User: The target is the molybdopterin synthase sulfur carrier subunit from Chloroflexota.

Target sequence: MSGYSVNHIKLLFFATIRDRIGMKSLELDVPSDMTVKKLKEKLAEEYPGLKDSMKSVLIAVNHEYAFDEAILPGDAEIALFPPVSGG

Starting antibody Fv, with heavy (HC) and light (LC) chains each numbered sequentially: VH: QVQLQESGPGLVKPSQTLSLTCSFSGFSLSTSSIGVGWIRQPSGKGLEWLAHIYGSGSTYYNPSLKSRLTISKDTSKNQVSLKITSVTAADTAVYFCARQRGPYGPLDSWGQGTLVTVSS VL: DIQMTQSTSSLSASVGDRVTITCRASQSVDDLLNWYQQKPGKAVKLLIYWADRLQSGVPSRFSGSGSGTDYTLTISSLQQEDFATYFCQQALEFPYTFGQGTKLEIK

Modelled complex:
């Protein structure tokens, strides 16, 4: 076997999410069945300053906004944004 | 493939309401995060964002024109409409509609634009 | 409102030249900065999004760079079809705002 089923992903943090985590991007390996919901839970646990932000964060997977149930594809680029303000 | 097309009256008299329609294909506003926005360009000038509507029904307006603008959608017809009340010569412009692939995203597909002239 | 400034309104260049177009925001836009191309009678075309991401189908001679308040569009080897007006746009907050444009003309 070539190893267990993991996916390499790249997170991009924008706006106030970037300010709260203190970085522009993060690469990590996740289980191949990782969902958007579980990713948010992982980030909230590992980065306590993001915990409240993950309740309302907008997630784009490969340039398409995704719901909590979406499974992250391999080599995914995942953009994280705060809720829309203004207008 | 994504396509958008604006339609409008061409000529509108001052004080009237300008009504514009964006008809599109290759995507749907049944997806809550997809948006359609309106942008205008007076002759020889820059681009001015006017309004956005998302598949969720959320609407956003340029504060400098907000009391005059109404954006709406008809999801089943793949149409978005913009109304601008009490028009003046300052509203003479080419009007574009464009798709946004989600909040904070780019305007990744634009219509060709439709010229609206406000004149007596 | 975030104001976007393109200090050069018009720029002359020859085919094959390397061209840079700059854009400055009145406050940081956190890389939420897009570049568009406009030609008369044609739909506006997205080139670069989120400062440095190349839109699908756009030639690789186009690139974007910058951060914070200062952003640059580069055309590494200018082609005949690249003579157009170029606009930057911030997508951080409503109202979305555009630079006033830089017209690239044949020399």
């Amino acid at each position: 076997m070539s190893g267990y089923s993991v996916n390499h992903i790249k997170l991009l943090f924008f706006a106030t999410i970037r300010d709260r985590i203190g970085m522009k991007s993060l690469e990590l390996d996740v289980p191949s069945d990782m969902t958007v919901k579980k990713l948010k839970e992982k980030l909230a646990e590992e980065y306590p300053g993001l915990k409240d932000s993950m309740k309302s964060v907008l997630i784009a997977v490969n340039h398409e906004y995704a719901f909590d149930e979406a499974i992250l594809p391999g080599d995914a680029e995942i953009a994280l944004f705060p809720p829309v303000s203004g207008g | 493939q994504v396509q958008l097309q604006e339609s409008g009256p061409g000529l509108v008299k001052p004080s009237q309401t300008l009504s514009l329609t964006c008809s599109f294909s290759g995507f749907s506003l049944s997806t809550s995060s997809i948006g359609v926005g309106w942008i205008r360009q007076p002759s020889g000038k820059g681009l001015e964002w006017l309004a956005h509507i998302y598949g969720s029904g959320s609407t956003y307006y340029n504060p400098s024109l907000k009391s005059r603008l109404t954006i709406s959608k008809d999801t089943s017809k793949n149409q978005v409409s913009l109304k601008i009340t009490s028009v003046t010569a300052a509203d003479t412009a080419v009007y574009f509609c464009a798709r946004q692939r989600g909040p904070y995203g780019p305007l990744d597909s634009w219509g060709q634009g439709t010229l609206v002239t406000v004149s007596s | 409102d975030i104001q976007m400034t393109q200090s050069t309104s018009s720029l002359s260049a020859s085919v094959g030249d390397r061209v840079t177009i700059t854009c400055r925001a009145s406050q940081s836009v956190d890389d939420l900065l897009n570049w568009y191309q406009q030609k008369p009678g044609k739909a506006v075309k997205l080139l670069i999004y989120w400062a440095d991401r190349l839109q699908s189908g756009v030639p690789s001679r186009f690139s974007g760079s910058g951060s914070g308040t200062d952003y640059t569009l580069t055309i590494s080897s200018l082609q005949q079809e690249d003579f157009a007006t170029y606009f930057c746009q911030q997508a951080l907050e409503f109202p979305y705002t555009f630079g006033q444009g830089t017209k690239l003309e044949i020399k």

Reply: All structures and binding effects here are computed, not measured.

User: LC D31 forms salt bridges with target R18 and K24, while LC Y49 packs against and hydrogen-bonds to target H63. What happens with D to E at position 31 plus Y to N at position 49?

Reply: The candidate ranks about the same, so the starting design remains the parent. LC E31 pairs only with R18, LC N49 hardly reaches H63, and HC R101 gains a salt bridge to target E64. Gains and losses may cancel.

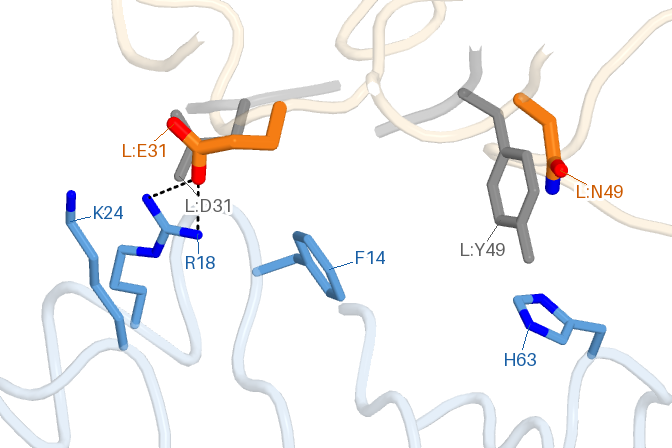
LC D to E at position 31 and Y to N at position 49, with old side chains gray, new ones orange, and target F14, R18, K24 and H63 blue. Dashes in these pictures mark polar contacts in a single prediction; a bond that most other predictions lack is treated as absent in the text.

User: And LC D to E at position 31 alone, beside target R18 and K24?

Reply: It ranks better and becomes the parent. Glutamate keeps only the R18 bridge, so the contacts do not explain the gain. The comparison suggests that LC N49 offsets this benefit.

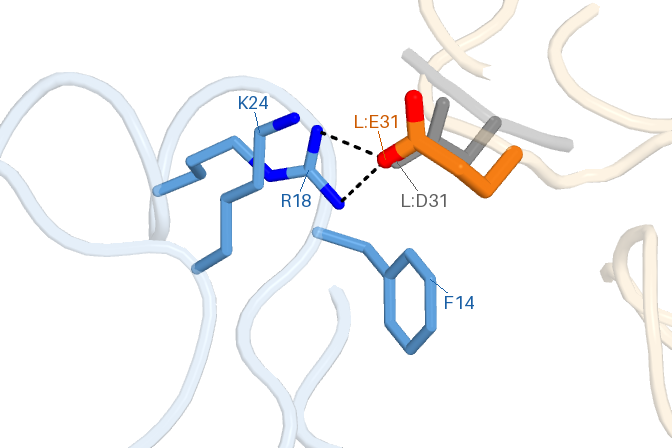
LC D to E at position 31, with target F14, R18 and K24.

User: HC P103 rests against target L58, Y65 and V84, with a backbone hydrogen bond to Y65. How does P to G at position 103 fare?

Reply: It ranks far worse. The hydrogen bond survives, but the ring's packing disappears, despite added contacts from HC R101 to target E64 and HC Y104 to V84. Proline probably supplies both nonpolar surface and loop rigidity.

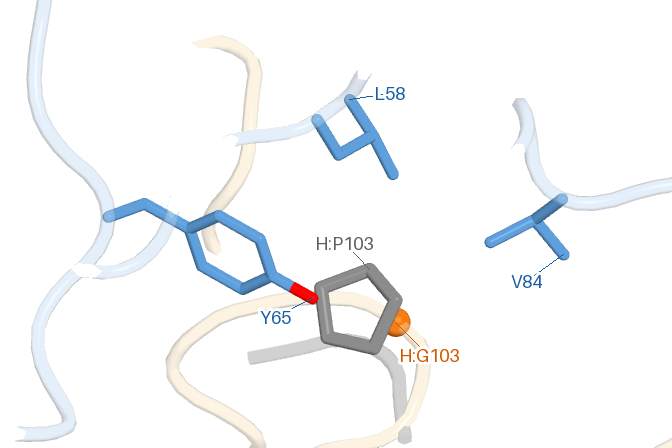
HC P to G at position 103, with target L58, Y65 and V84.

User: HC G105 has no stable contact, and LC E31 pairs with target R18. What about G to M at position 105 with E to D at position 31?

Reply: This ranks better, and both substitutions carry forward. HC M105 lies against target H63 and Y65, LC D31 regains target K24, and LC W50 gains packing with target F14, although LC D30 loses contacts. Methionine is now the only difference from the start, so it earns the credit, plausibly because its flexible, nonpolar chain covers rings that glycine cannot reach.

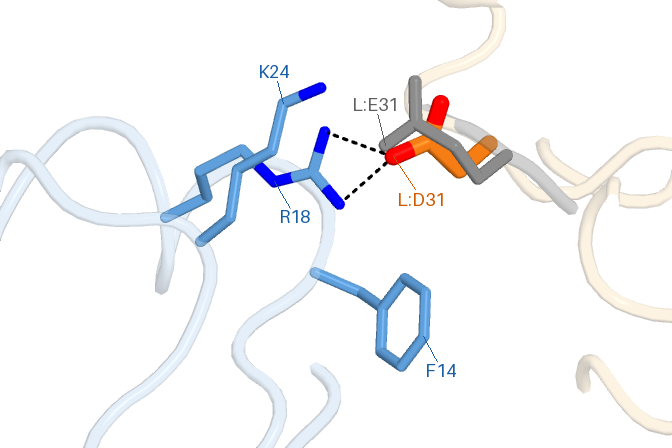
LC E to D at position 31, with target F14, R18 and K24.

User: HC P103 touches target Y65 and V84. HC Y104 lies against target F81 and P82 and hydrogen-bonds to the P82 backbone. What of P to F at position 103 with Y to M at position 104?

Reply: The pair ranks far worse. HC F103 loses the Y65 packing, while HC M104 keeps its neighbours but lacks the hydroxyl for the hydrogen bond. Either loss could be responsible.

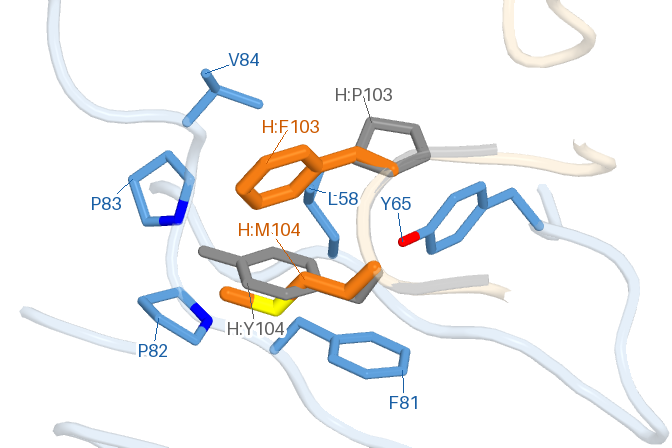
HC P to F at position 103 and Y to M at position 104, with target Y65, F81, P82 and V84.

User: Suppose that same tyrosine changes, HC Y to G at position 104, alongside LC R to K at position 53, where arginine pairs with target E77?

Reply: That also ranks far worse. HC G104 only grazes target F81, while LC K53 keeps the salt bridge but sits near positively charged target K10. Losing tyrosine's ring and hydroxyl seems the likelier cause, though it is not isolated.

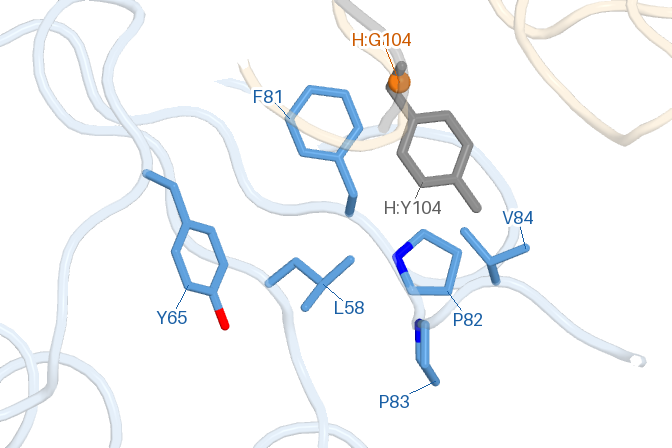
HC Y to G at position 104, with target F81, P82, P83 and V84.

User: HC S56 makes no lasting target contact. Does S to D at position 56 matter?

Reply: The ranking is essentially unchanged, and the parent stays. The added charge finds no partner.

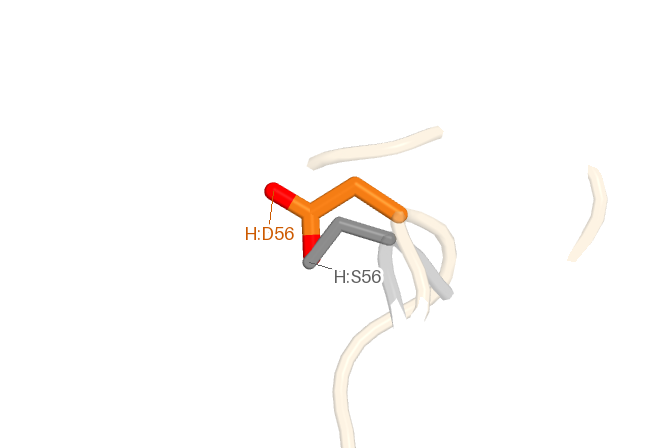
HC S to D at position 56, with no target residue close enough to draw.

User: LC Q55 also lacks a steady contact. What about Q to E at position 55?

Reply: It ranks about level and is not kept. Glutamate likewise stays clear of the target.

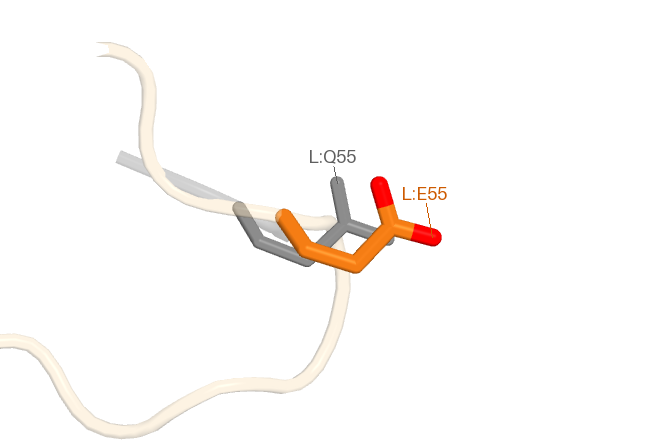
LC Q to E at position 55, with no target residue nearby.

User: LC Y49, in the framework, touches and hydrogen-bonds to target H63. What does Y to T at position 49 do?

Reply: The rank hardly moves, so the parent stands. Threonine loses the H63 contact, which therefore looks dispensable, although the asparagine result suggests the choice of replacement matters.

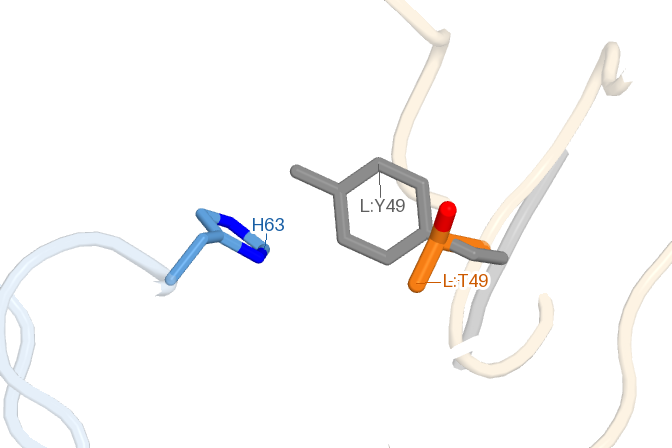
LC Y to T at position 49, with target H63.

User: HC G102 just brushes target Y65. How about G to A at position 102?

Reply: The candidate ranks worse. Alanine packs against Y65, but HC M105 loses its own contact with that ring. The added methyl may displace a more useful interaction.

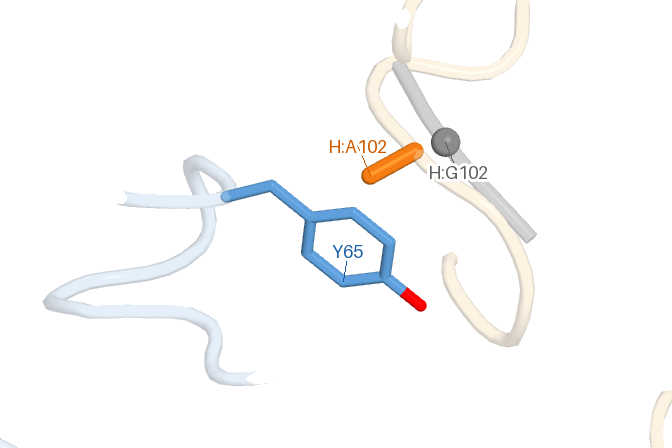
HC G to A at position 102, with target Y65.

User: HC Y60 covers target V84, G86 and G87, HC P103 meets Y65 and V84, and LC F94 grazes V84. What if HC Y to K at position 60, HC P to A at position 103 and LC F to P at position 94 come together?

Reply: Together they rank worse. HC K60 only skims target V84 and S85, HC A103 retains just its backbone bond, and LC P94 loses contact. Reduced nonpolar cover around V84 is a plausible shared cause.

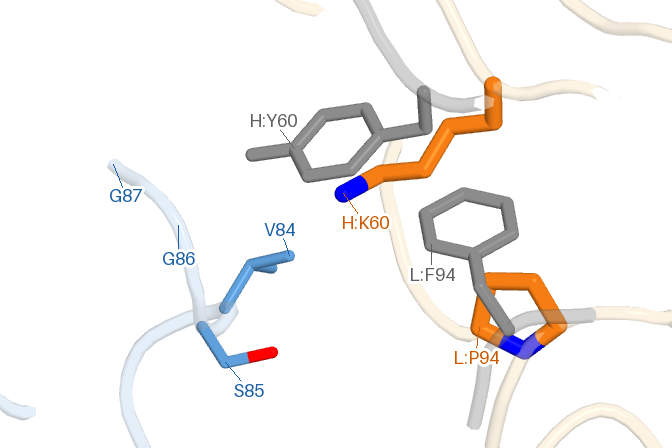
HC Y to K at position 60 and LC F to P at position 94, with target V84 through G87.

User: HC R101 pairs with target E64, and LC D31 with target R18 and K24. What follows from R to K at position 101 plus D to L at position 31?

Reply: This combination ranks worse. Lysine preserves the E64 bridge, whereas uncharged leucine only brushes target F14 and R18. The lost charge pairing is the likelier, though unproven, explanation.

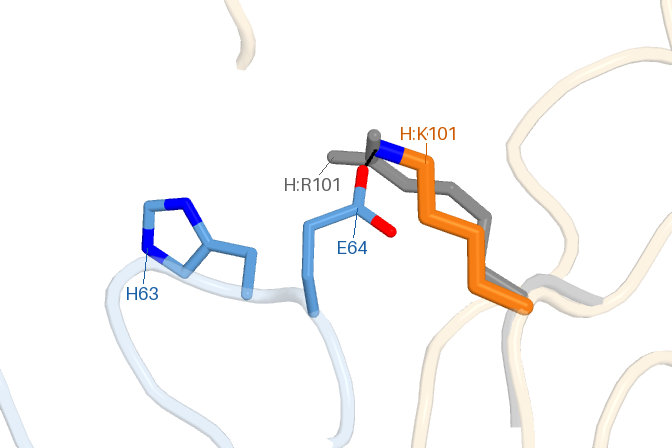
HC R to K at position 101, with target H63 and E64.

User: HC Y60 lies along the target's tail, and LC Y49 meets target H63. What about Y to N at position 60 with Y to P at position 49?

Reply: It ranks worse than the parent. HC N60 scarcely reaches target G87, and LC P49 loses H63. Lost tail packing may matter, or proline may strain the framework.

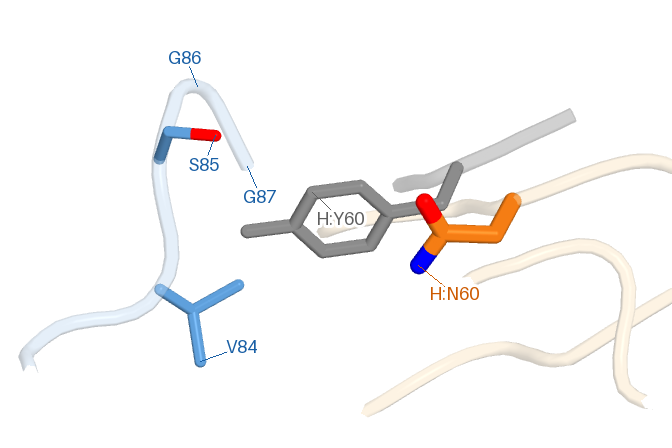
HC Y to N at position 60, with target V84 through G87.

User: LC E93 has no consistent target partner. And E to N at position 93?

Reply: It ranks much the same and is set aside. Asparagine finds no partner either.

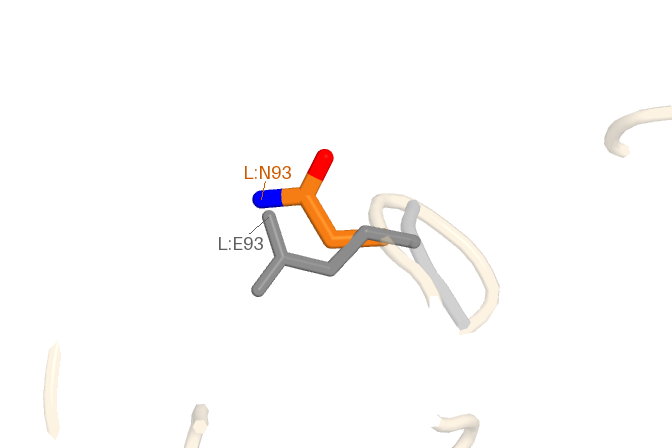
LC E to N at position 93, with no target residue in range.

User: HC S32 lacks stable contacts, HC M105 covers target H63 and Y65, and LC D30 touches target A15 and has a backbone hydrogen bond to target R18. How do S to P at position 32, M to P at position 105 and D to S at position 30 fare?

Reply: The trio ranks worse. HC P105 keeps Y65 but loses H63, HC P103 loses its backbone bond to Y65, and LC S30 hydrogen-bonds to the A15 backbone. A distorted HC loop around 105 is one possible reason.

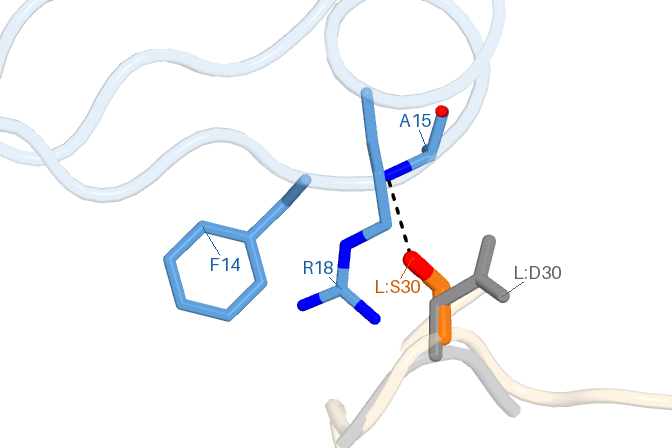
LC D to S at position 30, with target F14, A15 and R18.

User: What about LC D to S at position 30, beside target A15 and R18, with two substitutions at noncontacting sites, HC I to A at position 34 and LC E to N at position 93?

Reply: This ranks better, and all three are kept. LC S30 hydrogen-bonds to the A15 backbone, while the others remain out of contact. That bond may help, but it also appears in the previous, worse candidate, and LC N93 alone is neutral, so no single substitution earns the credit.

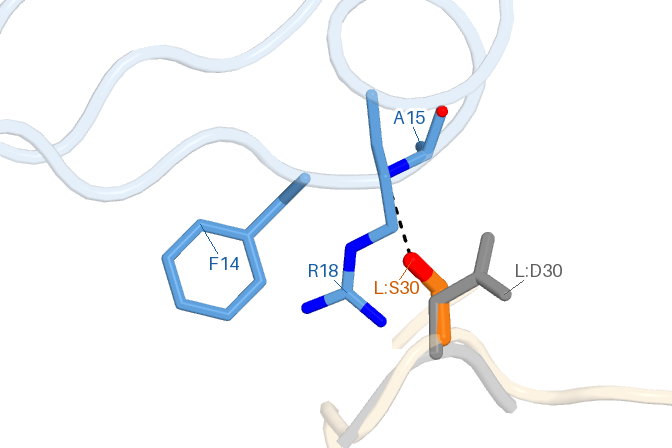
LC D to S at position 30, with target F14, A15 and R18.

User: Which design is best overall?

Reply: This latest parent, carrying HC A34 and M105 with LC S30 and N93, ranks far better than the start and has a confidently predicted interface.

Its sequence: VH: QVQLQESGPGLVKPSQTLSLTCSFSGFSLSTSSAGVGWIRQPSGKGLEWLAHIYGSGSTYYNPSLKSRLTISKDTSKNQVSLKITSVTAADTAVYFCARQRGPYMPLDSWGQGTLVTVSS VL: DIQMTQSTSSLSASVGDRVTITCRASQSVSDLLNWYQQKPGKAVKLLIYWADRLQSGVPSRFSGSGSGTDYTLTISSLQQEDFATYFCQQALNFPYTFGQGTKLEIK

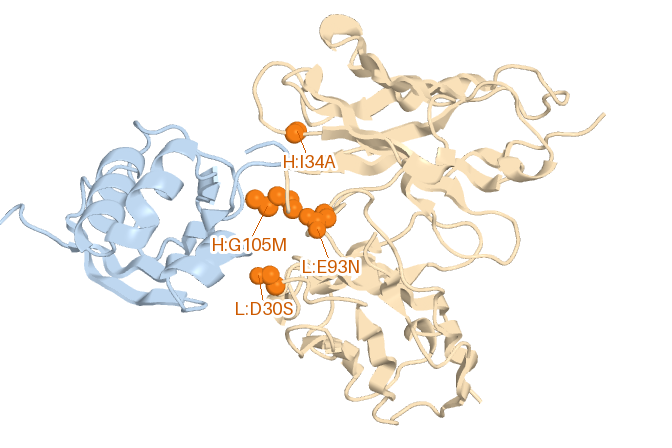
The final complex, with the target pale blue, the binder pale orange and side chains differing from the start as orange spheres.

User: What does this target want from a binder?

Reply: The predictions favor a closely fitted third HC loop: glycine at 102, proline at 103 against target Y65 and V84, tyrosine at 104 against target F81 and P82, and methionine at 105 over target H63 and Y65. Around it, they favor keeping aromatic HC Y60 and LC F94 beside V84. LC L32 and W50 cover target F14, though neither is varied.

The favored designs also match charges, with a basic side chain at HC 101 for target E64, another at LC 53 for target E77, and an acid at LC 31 for target R18. Serine at LC 30 can bond to the target backbone.

The predictions argue against enlarging HC 102, replacing HC P103 or Y104, stripping the packing around V84, or making LC 31 hydrophobic, though several of these lessons rest on combined substitutions. Single charge changes away from the interface offer little predicted benefit.